# Designing a minibinder against an archaeal DUF5655 protein

The target is a DUF5655 domain-containing protein from Archaea.

Target sequence: MEWVKNPTLLPLWDRLRVIAKEHEGALDLLRDDPGYYKLVRKRSGSQFDPFLAICIQRQHVSLYLTPLYRHPHLTSEMPAVLRTHKTGKCTLRFFAEDDAAIEHVGALLQNSLMAWVEAGLIR

Starting binder sequence: SEEELLEMAKDLILDKAKVMYKETGLEKYKEAYEEFKKNGDSMTLKEMKEKAKEKGLEDVADFIEVLM

Predicted starting complex, target first:
Amino acid sequence: MEWVKNPTLLPLWDRLRVIAKEHEGALDLLRDDPGYYKLVRKRSGSQFDPFLAICIQRQHVSLYLTPLYRHPHLTSEMPAVLRTHKTGKCTLRFFAEDDAAIEHVGALLQNSLMAWVEAGLIR
Amino acid sequence: SEEELLEMAKDLILDKAKVMYKETGLEKYKEAYEEFKKNGDSMTLKEMKEKAKEKGLEDVADFIEVLM
């Protein structure tokens, strides 16, 4: 499969994807292929503002979360167990399906949606 | 806006190059940081993605694809 660089990560990827689907109500699903899940908000025409993507990499699953770039409180308010998964400004890396930090992803996604609502990007 | 996505992409590349240099000591990452700092404002998202991949910054190149 085109996006499945490491098939052993499919269960971890899917667990994160299921969490993201629970928080997608105000967004647009642009891609949902094995190993590549993407939520956006639509702009005019064919343009989009990406909100998140969940992608299988060679040795981990990446959660790309663009609200982290402009809303630093999202990082300072996340639990330490999840914050240590952050690399760079907008990426969290997950390595194992039984990682306790995953329990906190739903709240992070909800808070990220609220940051976009407060910024006037979504309703 | 596209300007905001370009700004984000440049910052993410610079940050990742700095992290990779700190973690590995490999000069190619320091060189990548300096090149993107000097030239990044004149690049499109596609150009940034392709150059980041050439410099071995594959994870950030994948993220730039997400921005496109």
């Amino acid at each position: 499969m085109e996006w499945v660089k490491n098939p052993t990560l499919l269960p971890l990827w899917d667990r994160l994807r299921v969490i993201a689907k629970e928080h997608e109500g105000a967004l647009d699903l642009l891609r949902d292929d094995p190993g590549y899940y993407k939520l956006v908000r639509k702009r005019s025409g064919s343009q989009f503002d990406p909100f998140l993507a969940i992608c299988i990499q060679r040795q981990h699953v990446s959660l790309y979360l663009t609200p982290l770039y402009r809303h630093p409180h999202l990082t300072s308010e996340m639990p330490a167990v999840l914050r240590t998964h952050k690399t760079g400004k907008c990426t969290l890396r997950f390595f194992a399906e039984d990682d306790a930090a995953i329990e906190h992803v739903g709240a992070l996604l909800q808070n990220s949606l609220m940051a976009w609502v407060e910024a006037g990007l979504i309703r | 806006s596209e300007e905001e996505l370009l700004e984000m992409a440049k910052d993410l590349i610079l940050d990742k190059a700095k992290v990779m240099y700190k973690e590995t000591g490999l000069e190619k990452y320091k060189e990548a940081y300096e090149e993107f700092k000097k030239n990044g404002d004149s690049m499109t998202l596609k150009e940034m993605k392709e150059k980041a991949k050439e410099k071995g910054l594959e994870d950030v190149a994948d993220f730039i694809e997400v921005l496109m």

All structures and binding outcomes described here were predicted by computer, and none was measured.

## Binder helices 1 and 4

The first mutant combined L12I in helix 1 with V66M in helix 4. In the parent, meaning the best design so far, L12 rested against the target's K89, while V66 lay on the target's Y36, A53 and Y64 and formed a backbone hydrogen bond with K38. Predicted affinity was essentially unchanged, and the parent was kept. I12 still met K89. M66 left Y36 but added the target's P50, L52 and T66, while the binder's D62 lost its salt bridge to the target's K5. Gains and losses may have cancelled.

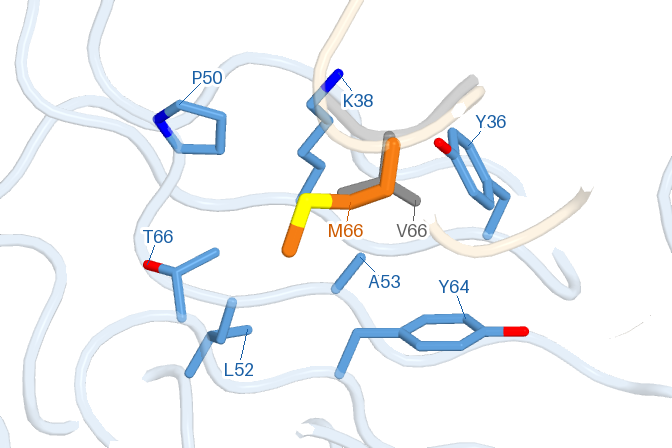
V66M is shown with the target's Y36, K38, P50, A53 and Y64, with the old side chain in gray, the new one in orange and target residues in blue. The close-ups each come from a single predicted structure, whose polar contacts are dashed; the text goes by what most predictions agree on, which may be fewer bonds.

Next, E7S replaced a helix 1 glutamate that formed a salt bridge with the target's R70. This mutant ranked level with the parent and was set aside. Serine only grazed the target's Y69, so the salt bridge seemed to contribute little, as is common for charge pairs exposed to water.

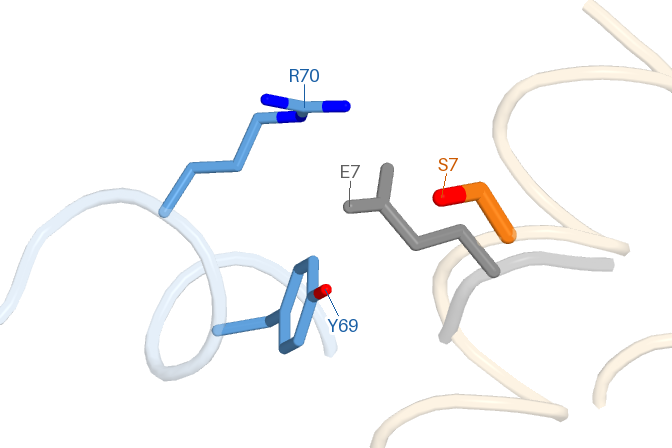
E7S is shown near the target's Y69 and R70.

M20K changed a helix 1 residue that had no lasting contact with the target. It was predicted to boost binding and became the parent. K20 made no lasting contact either, and the binder's D62 lost its salt bridge to the target's K5, so the contacts do not explain the gain.

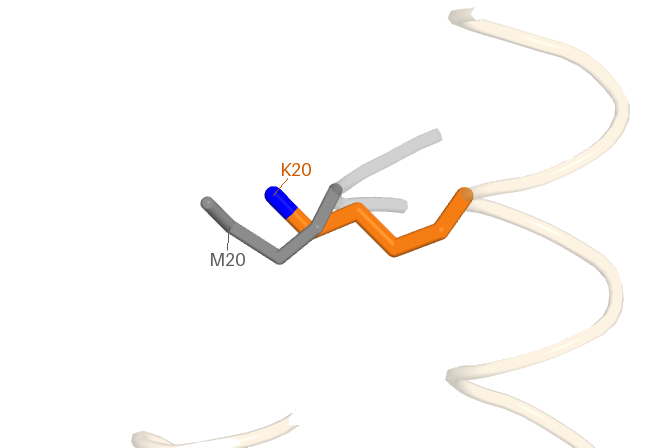
M20K is shown with no target residue near enough to draw.

## Around the target's Y64, T66 and Y69

M8D and F63V were then made together. M8, in helix 1, lay against the target's T66 and Y69, and F63, in helix 4, covered the target's Y64, T66 and C90. Predicted affinity fell sharply, and the pair was dropped. The mutant could not be placed reliably on the target. Adding a charge and shrinking a large hydrophobic side chain could each have spoiled this shared patch.

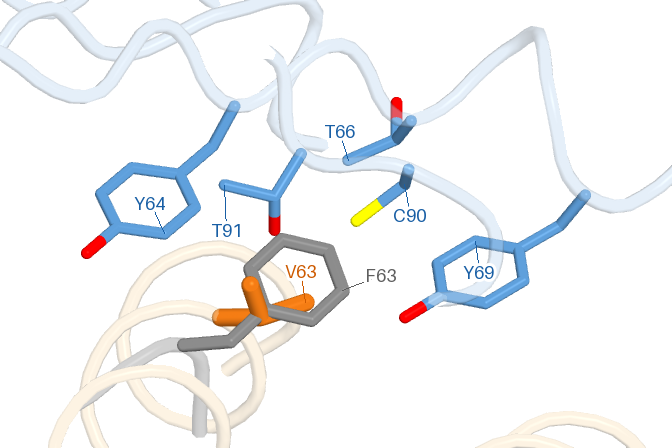
F63V is shown with the target's Y64, T66, Y69 and C90.

F63N alone replaced the ring that covered the target's Y64, T66 and C90. It ranked far lower and was discarded. Again the bound arrangement was uncertain, this time from a single substitution. A small polar amide probably could not replace the broad nonpolar surface of phenylalanine.

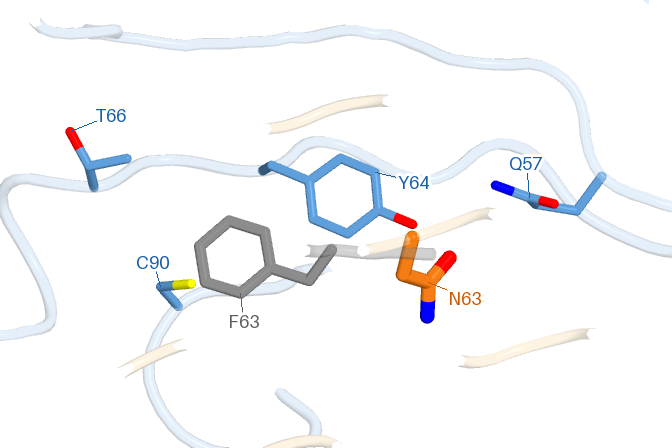
F63N is shown with the target's Q57, Y64, T66 and C90.

The next mutant paired E7D with D59Q in helix 4. In the parent, E7 formed a salt bridge with the target's R70, and D59 formed one with the target's R93. The pair was predicted to diminish binding and was not retained. Both bridges disappeared, leaving D7 brushing the target's Y69 and Q59 brushing T87. Since E7S had been tolerated, D59Q was the likelier cause, although it was never tested alone.

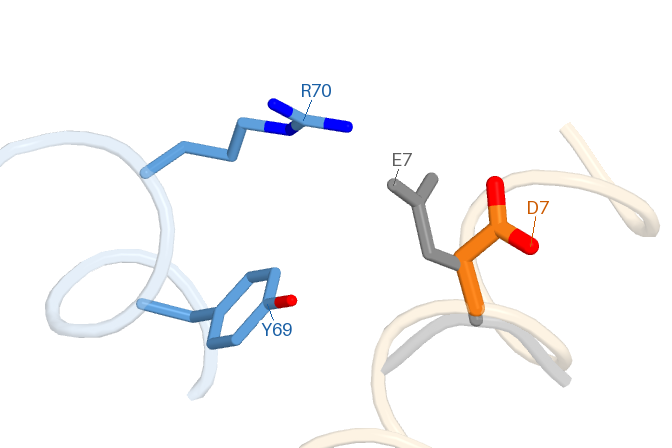
E7D is shown near the target's Y69 and R70.

E7A and L12M altered the residues that met the target's R70 and K89, respectively. Predicted affinity held steady, so the parent stayed. A7 made only a glancing contact with the target's Y69, while M12 kept K89 and also reached C90. The salt bridge again looked dispensable, and position 12 seemed to accept another hydrophobic side chain.

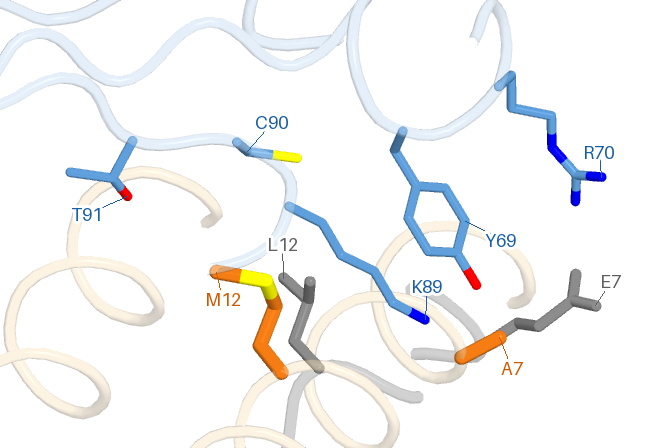
L12M and E7A are shown with the target's Y69, R70, K89 and C90.

## The target's W3, Y36, R70 and K89

E2N, near the start of helix 1, came with E65R in helix 4. E2 had only skimmed the target's R43, and E65 the target's Y36. The mutant ranked higher, and both substitutions were carried forward. N2 remained marginal, but R65 lay against the target's W3 and Y36. The binder's D62 gained hydrogen bonds to the target's Q57 and Y64, and the binder's L67 met the target's P50, although D11 and L12 loosened from the target's K89. Arginine's flat, positive tip suits aromatic rings, making E65R a plausible but unproven source of the gain.

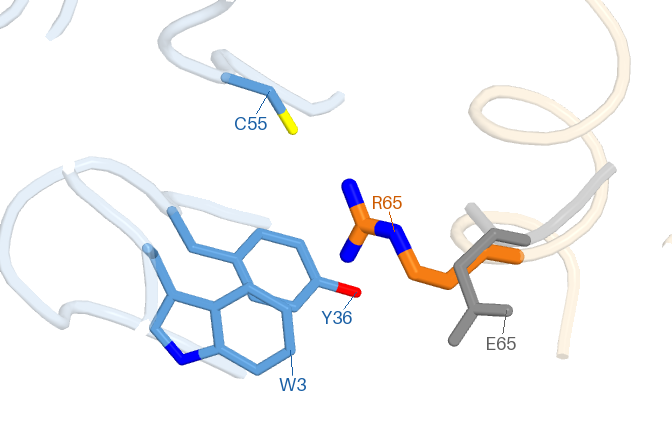
E65R is shown with the target's W3, Y36 and C55.

E7R reversed the charge of the residue paired with the target's R70. Predicted binding hardly moved, and the substitution was left behind. R7 made little contact beyond brushing the target's Y69, but the binder's E4 formed a salt bridge with R70. That neighboring glutamate may have compensated.

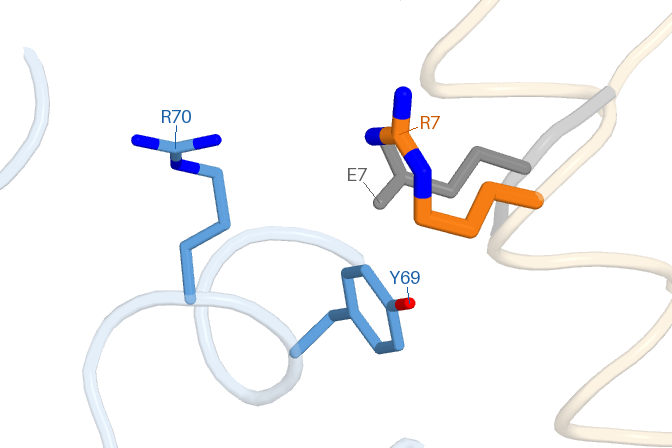
E7R is shown near the target's Y69 and R70.

D15N in helix 1 was combined with F63I. D15 rested on the target's K89, and F63 spanned the target's Y64, T66 and C90. The mutant ranked far below the parent and was dropped. N15 had no persistent contact, I63 reached only Y64, and the binder's D62 lost its hydrogen bond to Y64. The binder's D11 and L12 regained K89, evidently without making up the loss. Together with F63N, this suggested that position 63 needed size as well as hydrophobicity, though D15N may have contributed.

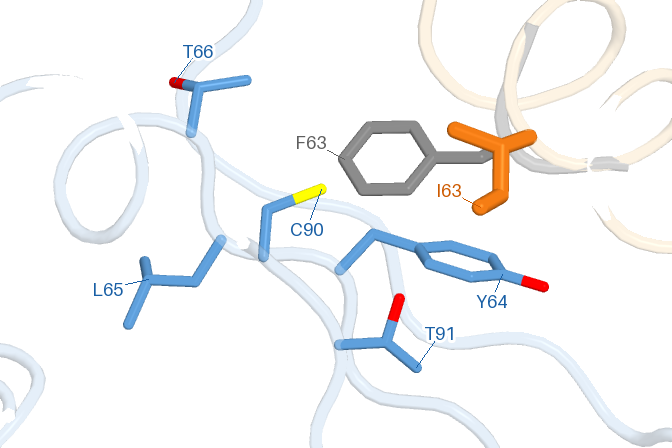
F63I is shown with the target's Y64, T66 and C90.

## Helix 1 opposite the target's Y69

E7W put tryptophan in place of the glutamate paired with the target's R70. Predicted affinity fell steeply, and the parent was retained. No dependable bound structure emerged. Serine, alanine and arginine had all been tolerated, so losing the salt bridge was an unlikely explanation. The rigid, bulky ring may have crowded the target's Y69 and R70, where a flexible arginine could bend away.

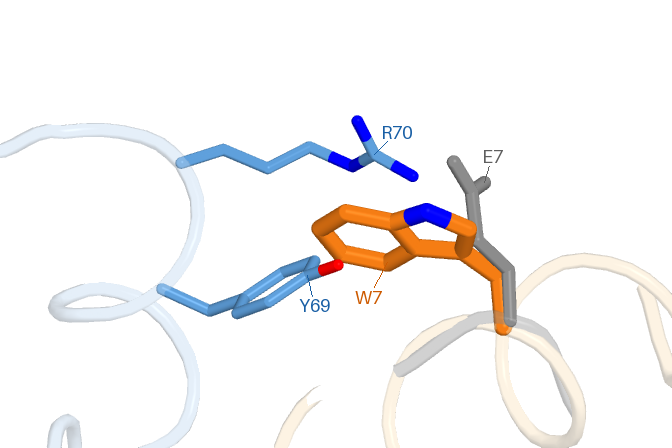
E7W, laid onto the parent's pose, is shown with the target's Y69 and R70.

M8F exchanged the methionine lying on the target's T66 and Y69 for an aromatic residue. It was predicted to diminish binding greatly and was discarded. The binder's placement became uncertain. Both side chains are hydrophobic, so shape probably mattered, with methionine able to bend into a space that a stiff ring could not fit.

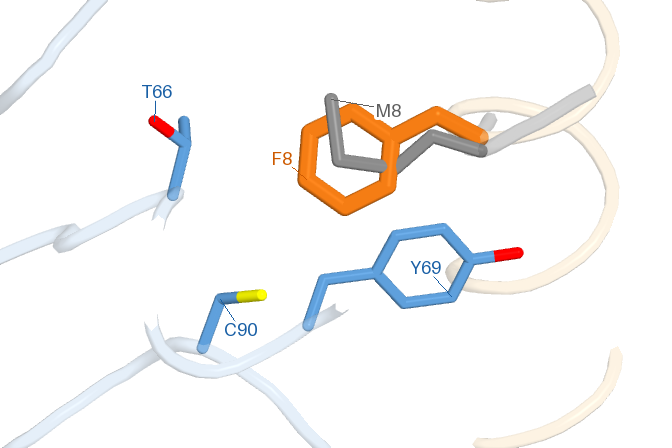
M8F is shown with the target's T66, Y69 and C90.

D11L was tried with L12M. D11 both lay against the target's Y69 and hydrogen-bonded to it, while L12 now only grazed the target's K89 and C90. The mutant ranked lower and was not kept. L11 still touched Y69 but lost the hydrogen bond, and M12 settled against K89 and C90. The binder's S1 and E4 also gained contacts with the target's D49 and R70, respectively. Because L12M had been tolerated in an earlier pair, the missing hydrogen bond was the more likely cause.

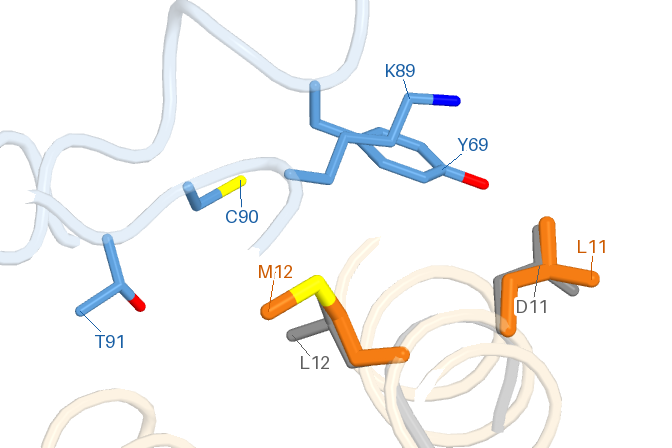
L12M and D11L are shown with the target's Y69, K89 and C90.

M8V shortened the side chain that bridged the target's T66 and Y69. Predicted affinity fell, and methionine stayed. V8 touched only Y69, and the binder's L67 left the target's P50, although D11 and L12 regained the target's K89. Valine probably lacked the reach for this site, and its branched shape also suits helices less well.

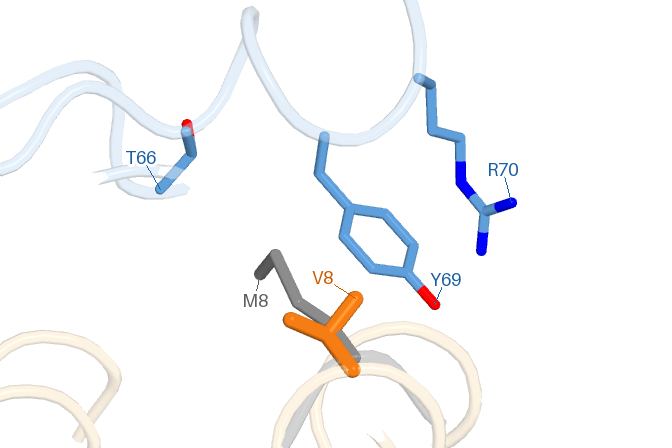
M8V is shown with the target's T66, Y69 and R70.

## The target's strands, from Y36 to Y64

A9K lengthened a helix 1 residue that had no sustained contact with the target. Predicted affinity rose substantially, and this mutant became the parent. K9 hydrogen-bonded to the backbone of the target's F48 and lay against P50. Lysine likely suited the site because its hydrocarbon stem could rest on proline while its amino group reached the backbone.

Other contacts shifted too. The binder's N2 and L5 engaged the target's R43, and the binder's E4 made a backbone hydrogen bond with R70. Meanwhile, E7 lost the target's R70, M8 lost T66 and D62 lost its hydrogen bond to Y64, so none of those contacts appeared essential in itself.

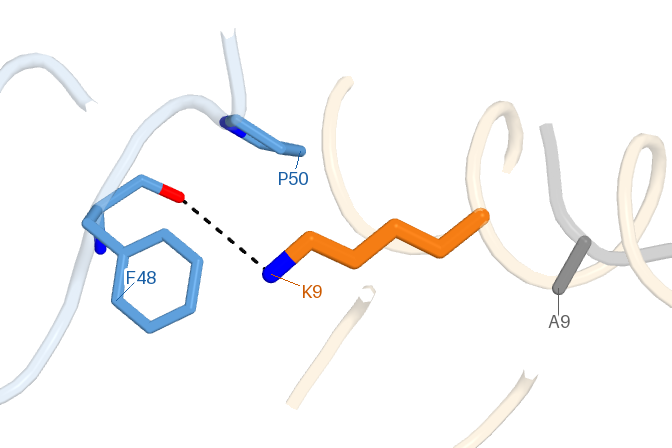
A9K is shown with the target's F48 and P50.

R65E and V66E placed adjacent acids in helix 4. R65 had rested on the target's W3 and Y36 and hydrogen-bonded to Y36. V66 had covered the target's A53 and Y64, with a backbone hydrogen bond to K38. The mutant ranked much lower and was set aside. Its position on the target could not be modelled with confidence. Removing arginine from the aromatic rings and forcing a charge onto a nonpolar patch could both have hurt, and their effects were not separated.

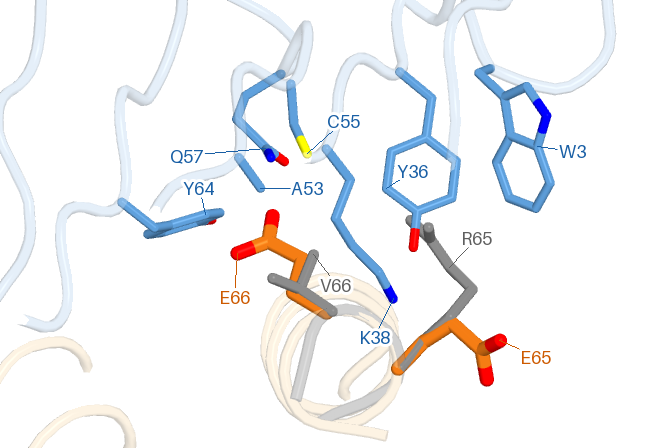
V66E and R65E, laid onto the parent's pose, are shown with the target's W3, Y36, K38, A53 and Y64.

## What the predictions favor at this interface

The best design carried E2N, A9K, M20K and E65R. It ranked far higher than the starting binder, and its interface was predicted with confidence.

Final binder sequence: SNEELLEMKKDLILDKAKVKYKETGLEKYKEAYEEFKKNGDSMTLKEMKEKAKEKGLEDVADFIRVLM

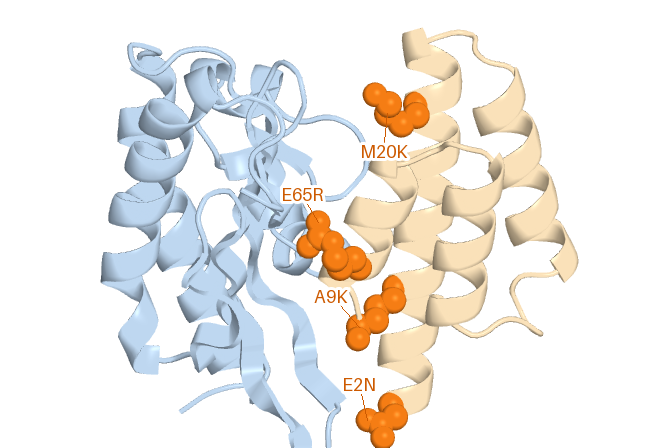
The final complex is shown with the target in pale blue, the binder in pale orange and the side chains that differ from the start as orange spheres.

The predictions favor an interface carried by binder helices 1 and 4. The clearest preferences are a large aromatic residue at 63, over the target's Y64 and C90, a flexible methionine at 8, against the target's Y69, and a lysine at 9, reaching the target's F48 backbone and P50. Lysine at 20 is also favored, for no evident structural reason.

With evidence only from paired substitutions, the predictions also favor arginine at 65 against the target's W3 and Y36, a hydrophobic residue at 66 over the target's A53 and Y64, and aspartate at 11 to hydrogen-bond with the target's Y69. Aspartates at 15 and 59 are tentatively worth keeping. Position 12 appears to accept leucine, isoleucine or methionine, and position 7 does not need a negative charge.

The predictions argue against tryptophan at 7, a rigid ring or a short side chain at 8, smaller residues at 63, and a pair of acids at 65 and 66.